User: The site's most distinctive residue is a phenylalanine on a strand, lying against a nanobody's hydrophobic side chains. The target is an ACT domain-containing protein from the PVC group.

Target sequence: MGSTLFFLYEDRPGVIGAIGRLLADAHINIEDMRNPHDRETNRSLAILKVNQQVSTEVMERIRTEITARAAFYIKF

Starting nanobody, numbered sequentially rather than by an antibody scheme: QVQLVESGGGLVQPGGSLRLSCAASGFTLSDDLVNWYRQVPGQGLEWVTSILEKSLTAYADSVKGRFTVSRDNPKSTVSLQMNSLKPEDTGVYYCMAFDITVSRPNHWGQGTQVTVSS

Computed backbone of the complex, before any changes:
């Protein structure tokens, strides 16, 4: 089973690309993704289902790279 | 002490509706990311929907257009309105909350059974 990752961030170009590249660098495949956006706050939430567990180190690297306001994951 | 309580499950015929509730006990849901998952017989745990604030919502393809998640600020609850229910929606539904200011701890509820059968 994999994990579901959540990143809350200020919406801007390049964030999804950075998430994808950093996951790929860690050899993690994205199985599904949703990316709702809130116009009032200009925040977006990236929800990604991945095919393996993701380390705290990888999560923190992504959080820092995209300057996320929050980063979470759920393991199964 | 601190927990989430799911309610509203039951037995319903295909095409019917149910409204699930996820209520915080011992704390207030404010900026929490709230998720609904379901344990479907033979398929394990499946993500259903997420809500953060009132406008950041997402749905699994299998439920989009039929399920609506909403947040009730005065009651510190999150609701899941389930319409046009199908037998494949049968399962135990769990809510889970993350505090967006702290990565963990998570709070899971005990689950509520939804059974859709003819």
């Amino acid at each position: 089973m994999g994990s579901t990752l959540f990143f809350l961030y200020e919406d801007r170009p390049g964030v999804i690309g950075a998430i994808g590249r950093l996951l790929a660098d860690a050899h993690i495949n994205i199985e599904d993704m949703r990316n709702p956006h809130d116009r009032e706050t200009n925040r977006s939430l990236a929800i990604l289902k991945v095919n393996q567990q993701v380390s705290t180190e990888v999560m923190e690297r992504i959080r820092t790279e995209i300057t996320a306001r929050a980063a979470f994951y759920i393991k199964f | 002490q601190v927990q989430l309580v799911e309610s509203g499950g039951g037995l319903v015929q295909p095409g019917g509706s149910l409204r699930l509730s996820c209520a915080a006990s011992g704390f207030t849901l404010s900026d929490d990311l709230v998720n609904w998952y379901r344990q479907v017989p033979g398929q394990g745990l499946e993500w259903v929907t997420s809500i953060l604030e009132k406008s950041l919502t997402a749905y699994a393809d299998s439920v989009k257009g039929r399920f609506t998640v909403s947040r009730d600020n005065p009651k510190s609850t999150v609701s899941l309105q389930m319409n046009s229910l199908k037998p494949e929606d049968t399962g135990v539904y769990y809510c889970m909350a993350f505090d967006i200011t702290v990565s963990r701890p998570n709070h899971w509820g005990q689950g509520t059974q939804v059974t859709v059968s003819s």

What am I looking at?

Reply: That is target F72, which forms a hydrophobic patch with F6, L8 and I74. Nearby, target R34 leads into the P36–D38 loop. All structures and binding effects here are computed, not measured.

User: The first step mutates the binder with S50K/F98M. In CDR2, S50 grazes target F6 and I47; in CDR3, F98 rests on target F72 and I74. Does this cost predicted binding?

Reply: Yes, a great deal, and no reliable pose emerges. Lysine may force charge into a hydrophobic spot, while methionine gives up a flat ring.

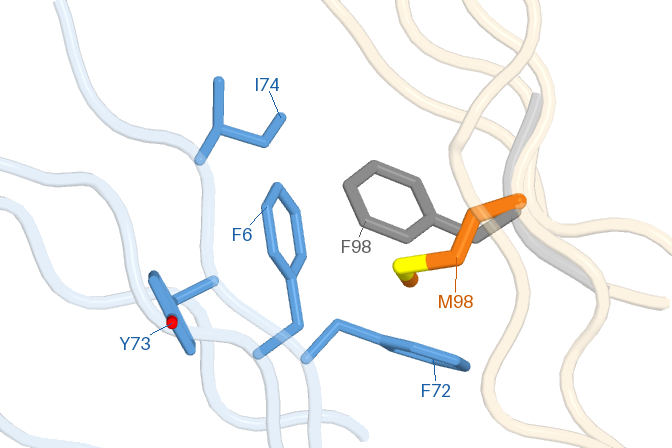
F98M overlaid on the earlier pose near target F6, F72 and I74, with the old side chain gray, the new orange and the target blue. In every panel, a dashed line is a polar contact in that particular model; a bond that most other predictions lack is treated as absent in the text.

User: Binder L52 in CDR2 touches target L8, and I100 in CDR3 touches target F72. Would L52G/I100E, if built, beat the starting design?

Reply: Probably not; it is predicted to fall far short, without a dependable pose. Both mutations remove hydrophobic contact, so either could be responsible.

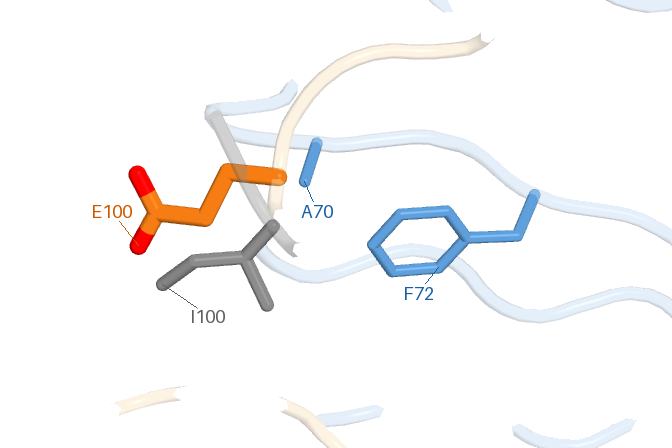
I100E overlaid on the earlier pose beside target A70 and F72.

User: Binder S55 in CDR2 hydrogen-bonds to target D38. Is binding better after S55A/I100V, or not?

Reply: Far better, by prediction, and this becomes the current lead. A55 nestles against target D38, while V100 reaches target L8 and A70 as well as F72. Smaller side chains may let the binder seat more closely, though neither mutation is tested alone.

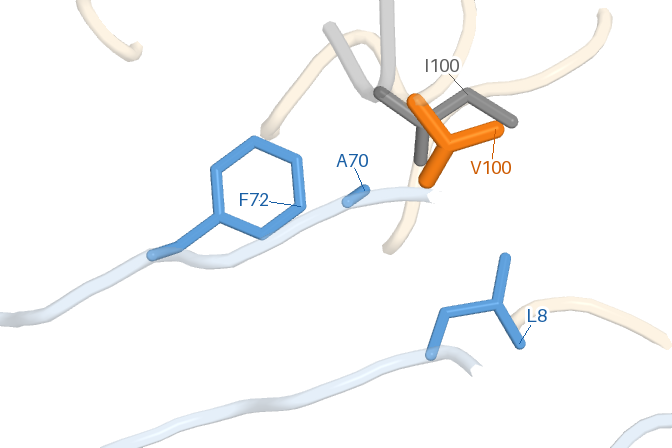
I100V among target L8, A70 and F72.

User: In CDR2, L56 lies across target P36, H37, D38, R43 and S44, and Y59 makes a backbone hydrogen bond to target R34. After L56W/Y59H, does the binder attach better?

Reply: No, much less well in the model, with no trustworthy pose. Tryptophan may be too bulky for leucine's niche, though histidine could contribute.

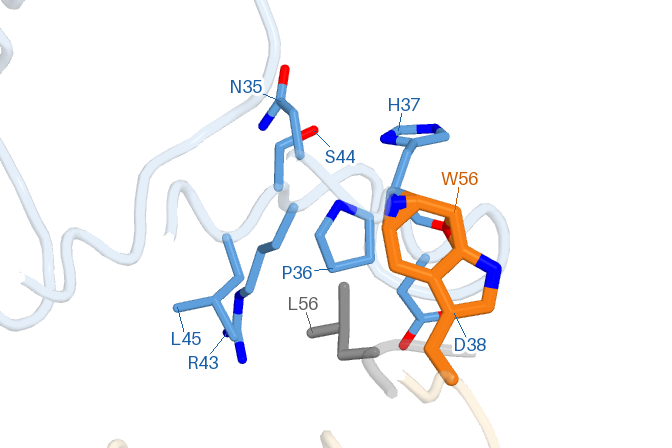
L56W beside target P36, H37, D38, R43 and S44.

User: S103 and P105 in CDR3 have no lasting target contact. Does S103N/P105I cost anything?

Reply: No, predicted binding holds, and the lead stays. N103 touches target A70 and hydrogen-bonds to the A71 backbone, while I105 brushes target I74. Binder L33 and N35 lose target F6, perhaps cancelling the gain.

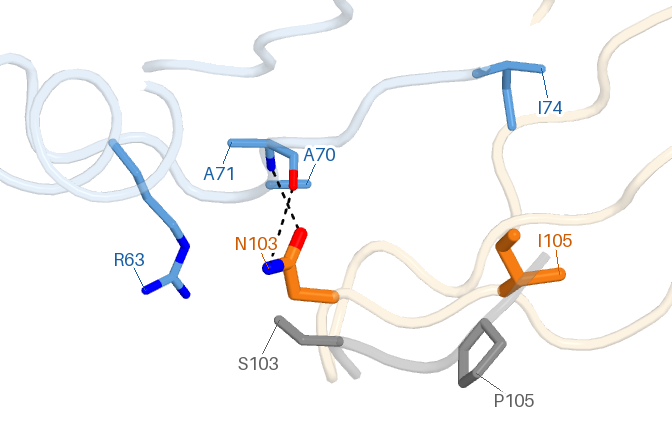
S103N/P105I near target A70, A71 and I74.

User: L56R/V100I changes the leucine on the target's loop and the valine against target L8, A70 and F72. Would it beat the current lead?

Reply: Probably not; the prediction is far worse, with no convincing pose. Isoleucine allowed a pose in the starting design, so suspicion falls on arginine, possibly repelled by target R43.

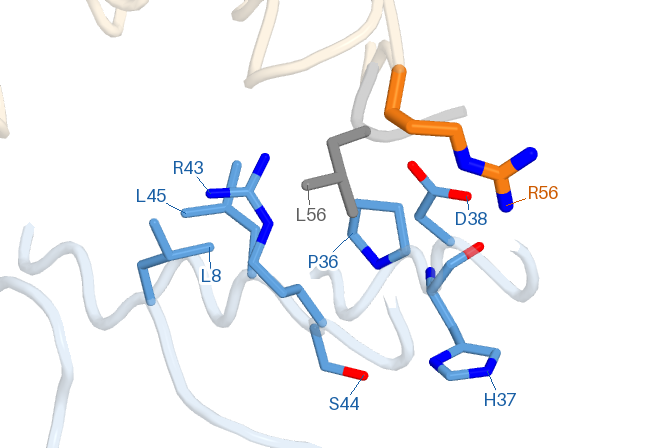
L56R overlaid on the earlier pose near target H37, D38 and R43.

User: N35 in CDR1 touches target F6, and binder F98 now contacts target F6, F72 and I74. Is binding better after N35L/F98L?

Reply: No, it is predicted to be worse. L35 contacts target I74 instead, L98 keeps only F72 and I74, and framework Y37 loses target T4 and I74. Leaving F6 less covered may be the cost.

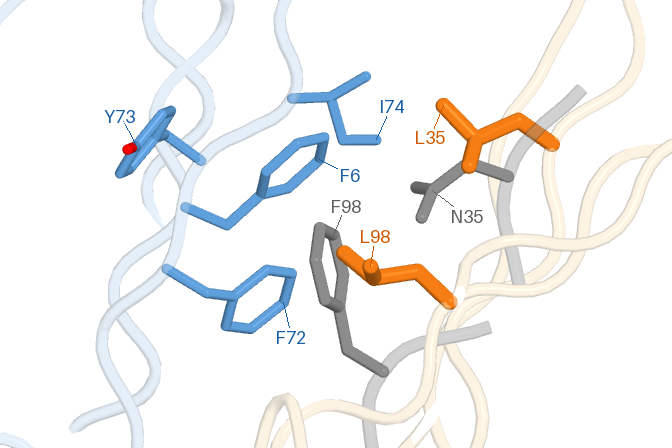
N35L/F98L near target F6, F72 and I74.

User: S50G/L56K alters the serine near target F6 and the leucine on the target's loop. Does the binder attach better?

Reply: No, modelled binding drops sharply and the pose is uncertain. Like tryptophan and arginine, lysine may suit that niche less than a compact hydrophobe does. Glycine could also loosen CDR2.

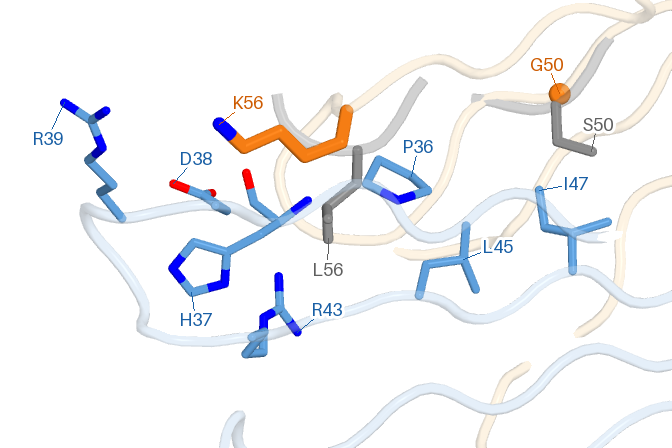
S50G/L56K overlaid on the earlier pose near target P36, D38, R43 and I47.

User: L33 in CDR1 sits against target F6 and L45, and T57 in CDR2 skims target P36. Does L33D/T57R cost binding?

Reply: Yes, the predicted loss is large, with no settled pose. Burying aspartate against hydrophobic residues is a plausible cause, though arginine's share is unknown.

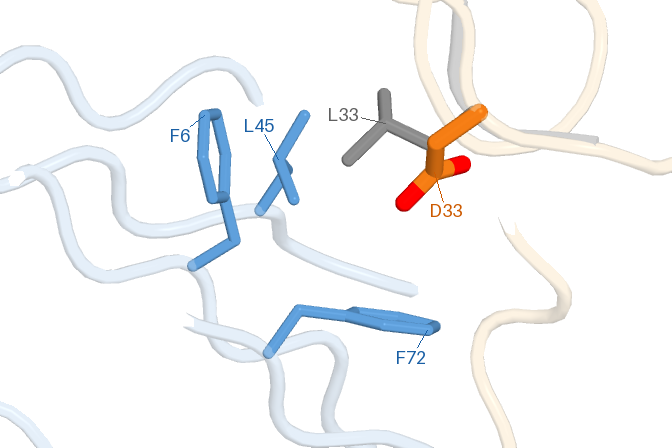
L33D overlaid on the earlier pose near target F6, L45 and F72.

User: Would S50E/F98L, changing the serine and phenylalanine flanking target F6, beat the current lead?

Reply: Probably not; it is predicted to trail badly and lacks a reliable pose. F98L kept a pose alongside N35L, which suggests that glutamate is poorly tolerated here.

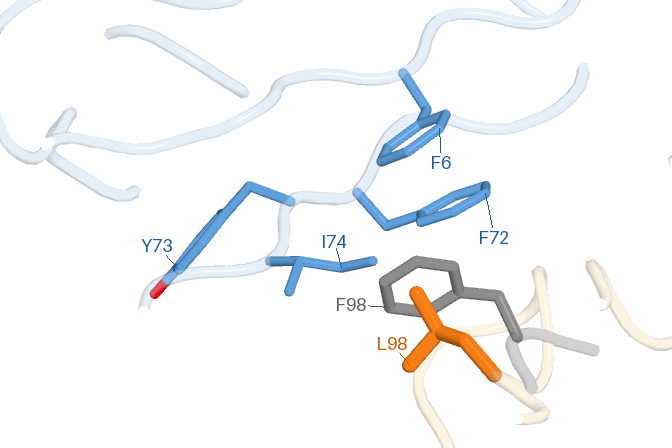
F98L near target F6, F72 and I74.

User: A58 in CDR2 rests on target R34 and P36. Is binding better when A58E joins S50E, at the serine near target I47?

Reply: No, far worse by prediction, and the pose is again unresolved. Glutamate might seem a partner for target R34, but framework D61 already pairs with it, and neither position may have room.

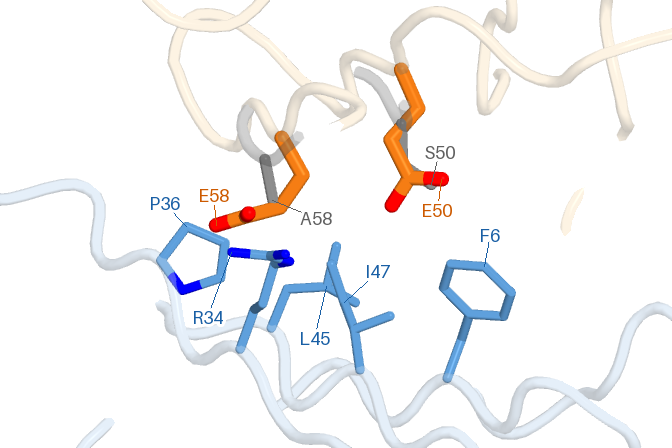
S50E/A58E near target F6, R34, P36 and I47.

User: D99 in CDR3 just grazes target F72, while V100 reaches target L8 and A70 too. After D99E/V100I, does the binder attach better?

Reply: No, less well in the model. E99 makes no stable contact, and I100 keeps only target F72, as in the starting design. That suggests valine fits this corner better.

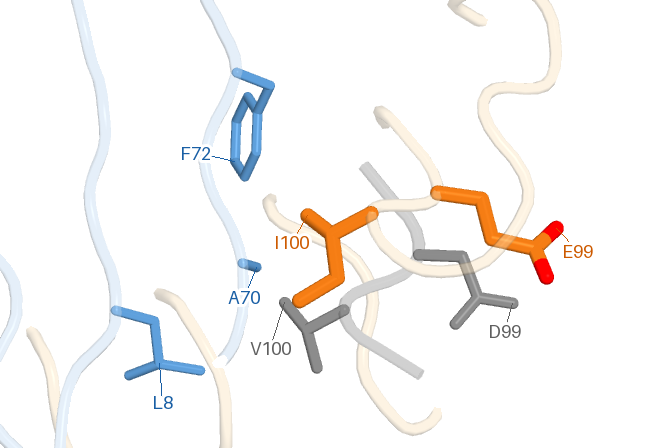
D99E/V100I near target L8, A70 and F72.

User: Does N35L/D99V, replacing the asparagine on target F6 and the aspartate near target F72, cost anything?

Reply: Yes, predicted binding falls. V99 finds no steady partner. L35 again switches to target I74 while binder Y37 loses it, so leucine may be displacing its neighbor.

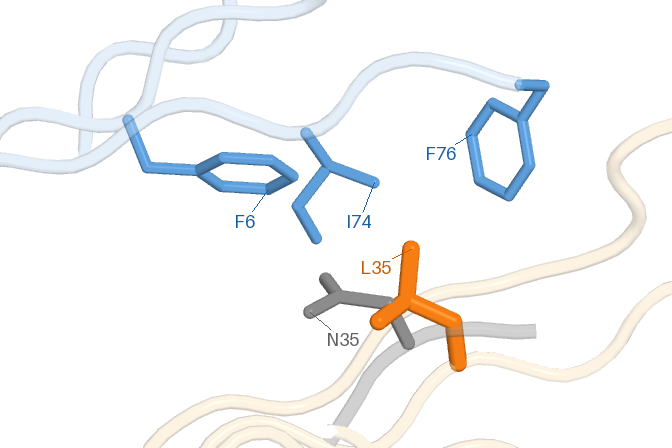
N35L near target F6, I74 and F76.

User: E53 in CDR2 forms a salt bridge with target R43 but sits near negatively charged target D38. Would E53T/P105I, also changing the non-contacting proline, beat the current lead?

Reply: Most likely, yes; it is predicted to bind better and becomes the current lead. T53 lightly touches target D38 and R43, I105 brushes target Y73, and binder S103 gains a hydrogen bond to the target's R69 backbone. Relieving repulsion may outweigh losing the salt bridge, but I105 could also help.

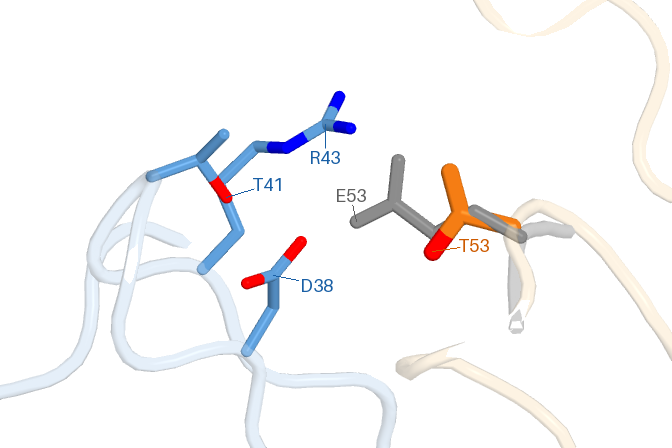
E53T near target D38, T41 and R43.

User: T57V/S103N changes the threonine skimming target P36 and that newly bonded serine. Is binding better?

Reply: Not better; the prediction is about unchanged, so the lead stays. V57 still skims P36, while N103 touches target A70 and bonds to the A71 backbone instead. Binder L33 and N35 lose target F6, so this looks like a trade.

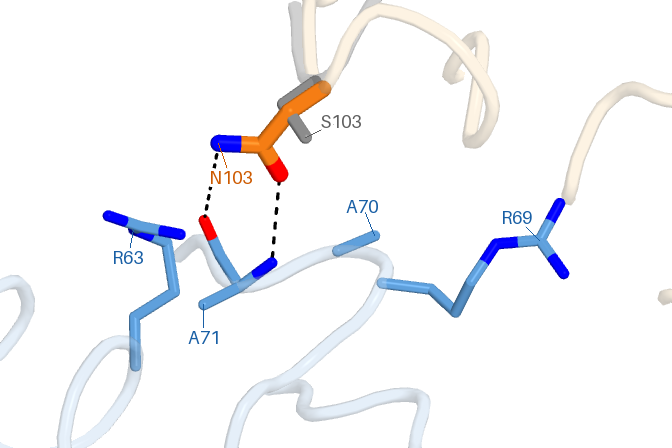
S103N near target R69, A70 and A71.

User: Binder A55 lies against target D38, and S103 still bonds to target R69. After A55G/S103N, does the binder attach better?

Reply: No, it is predicted to attach less well. G55 only brushes the target's loop, and N103 bonds to the target's A71 backbone. Earlier S103N pairings came out even, so the missing methyl group is the likelier cause.

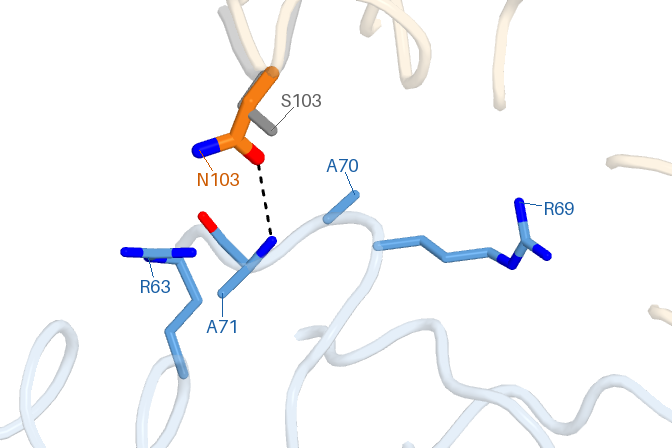
S103N beside target R69, A70 and A71.

User: Which design is best overall, and what does this target want?

Reply: The design carrying E53T/S55A/I100V/P105I, which has a confidently modelled interface and is predicted to bind far better than the start.

Final sequence: QVQLVESGGGLVQPGGSLRLSCAASGFTLSDDLVNWYRQVPGQGLEWVTSILTKALTAYADSVKGRFTVSRDNPKSTVSLQMNSLKPEDTGVYYCMAFDVTVSRINHWGQGTQVTVSS

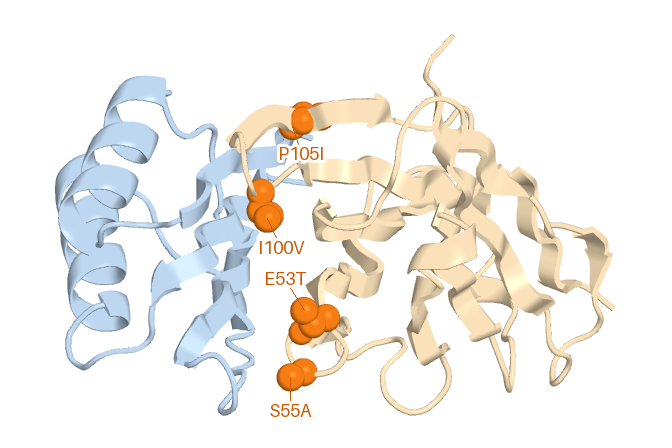
The final complex, with the target pale blue, the binder pale orange and the changed side chains as orange spheres.

The predictions favor hydrophobic cover for target F6, L8, F72 and I74, supplied by binder L33, L52, M96, F98 and a compact V100. Framework Y37 and L45 cover target F76, while binder W47, Y59 and D61 hold target R34. At the target's loop, they favor leucine at binder position 56, small alanines at 55 and 58, and probably a neutral residue at 53. Small polar residues are preferred at binder positions 35 and 50.

Mutations were always paired, so individual effects remain inferences. Still, the predictions argue against charge at binder positions 33, 50, 56, 58 and 100, extra bulk at 56, and glycines that strip away CDR2 contacts.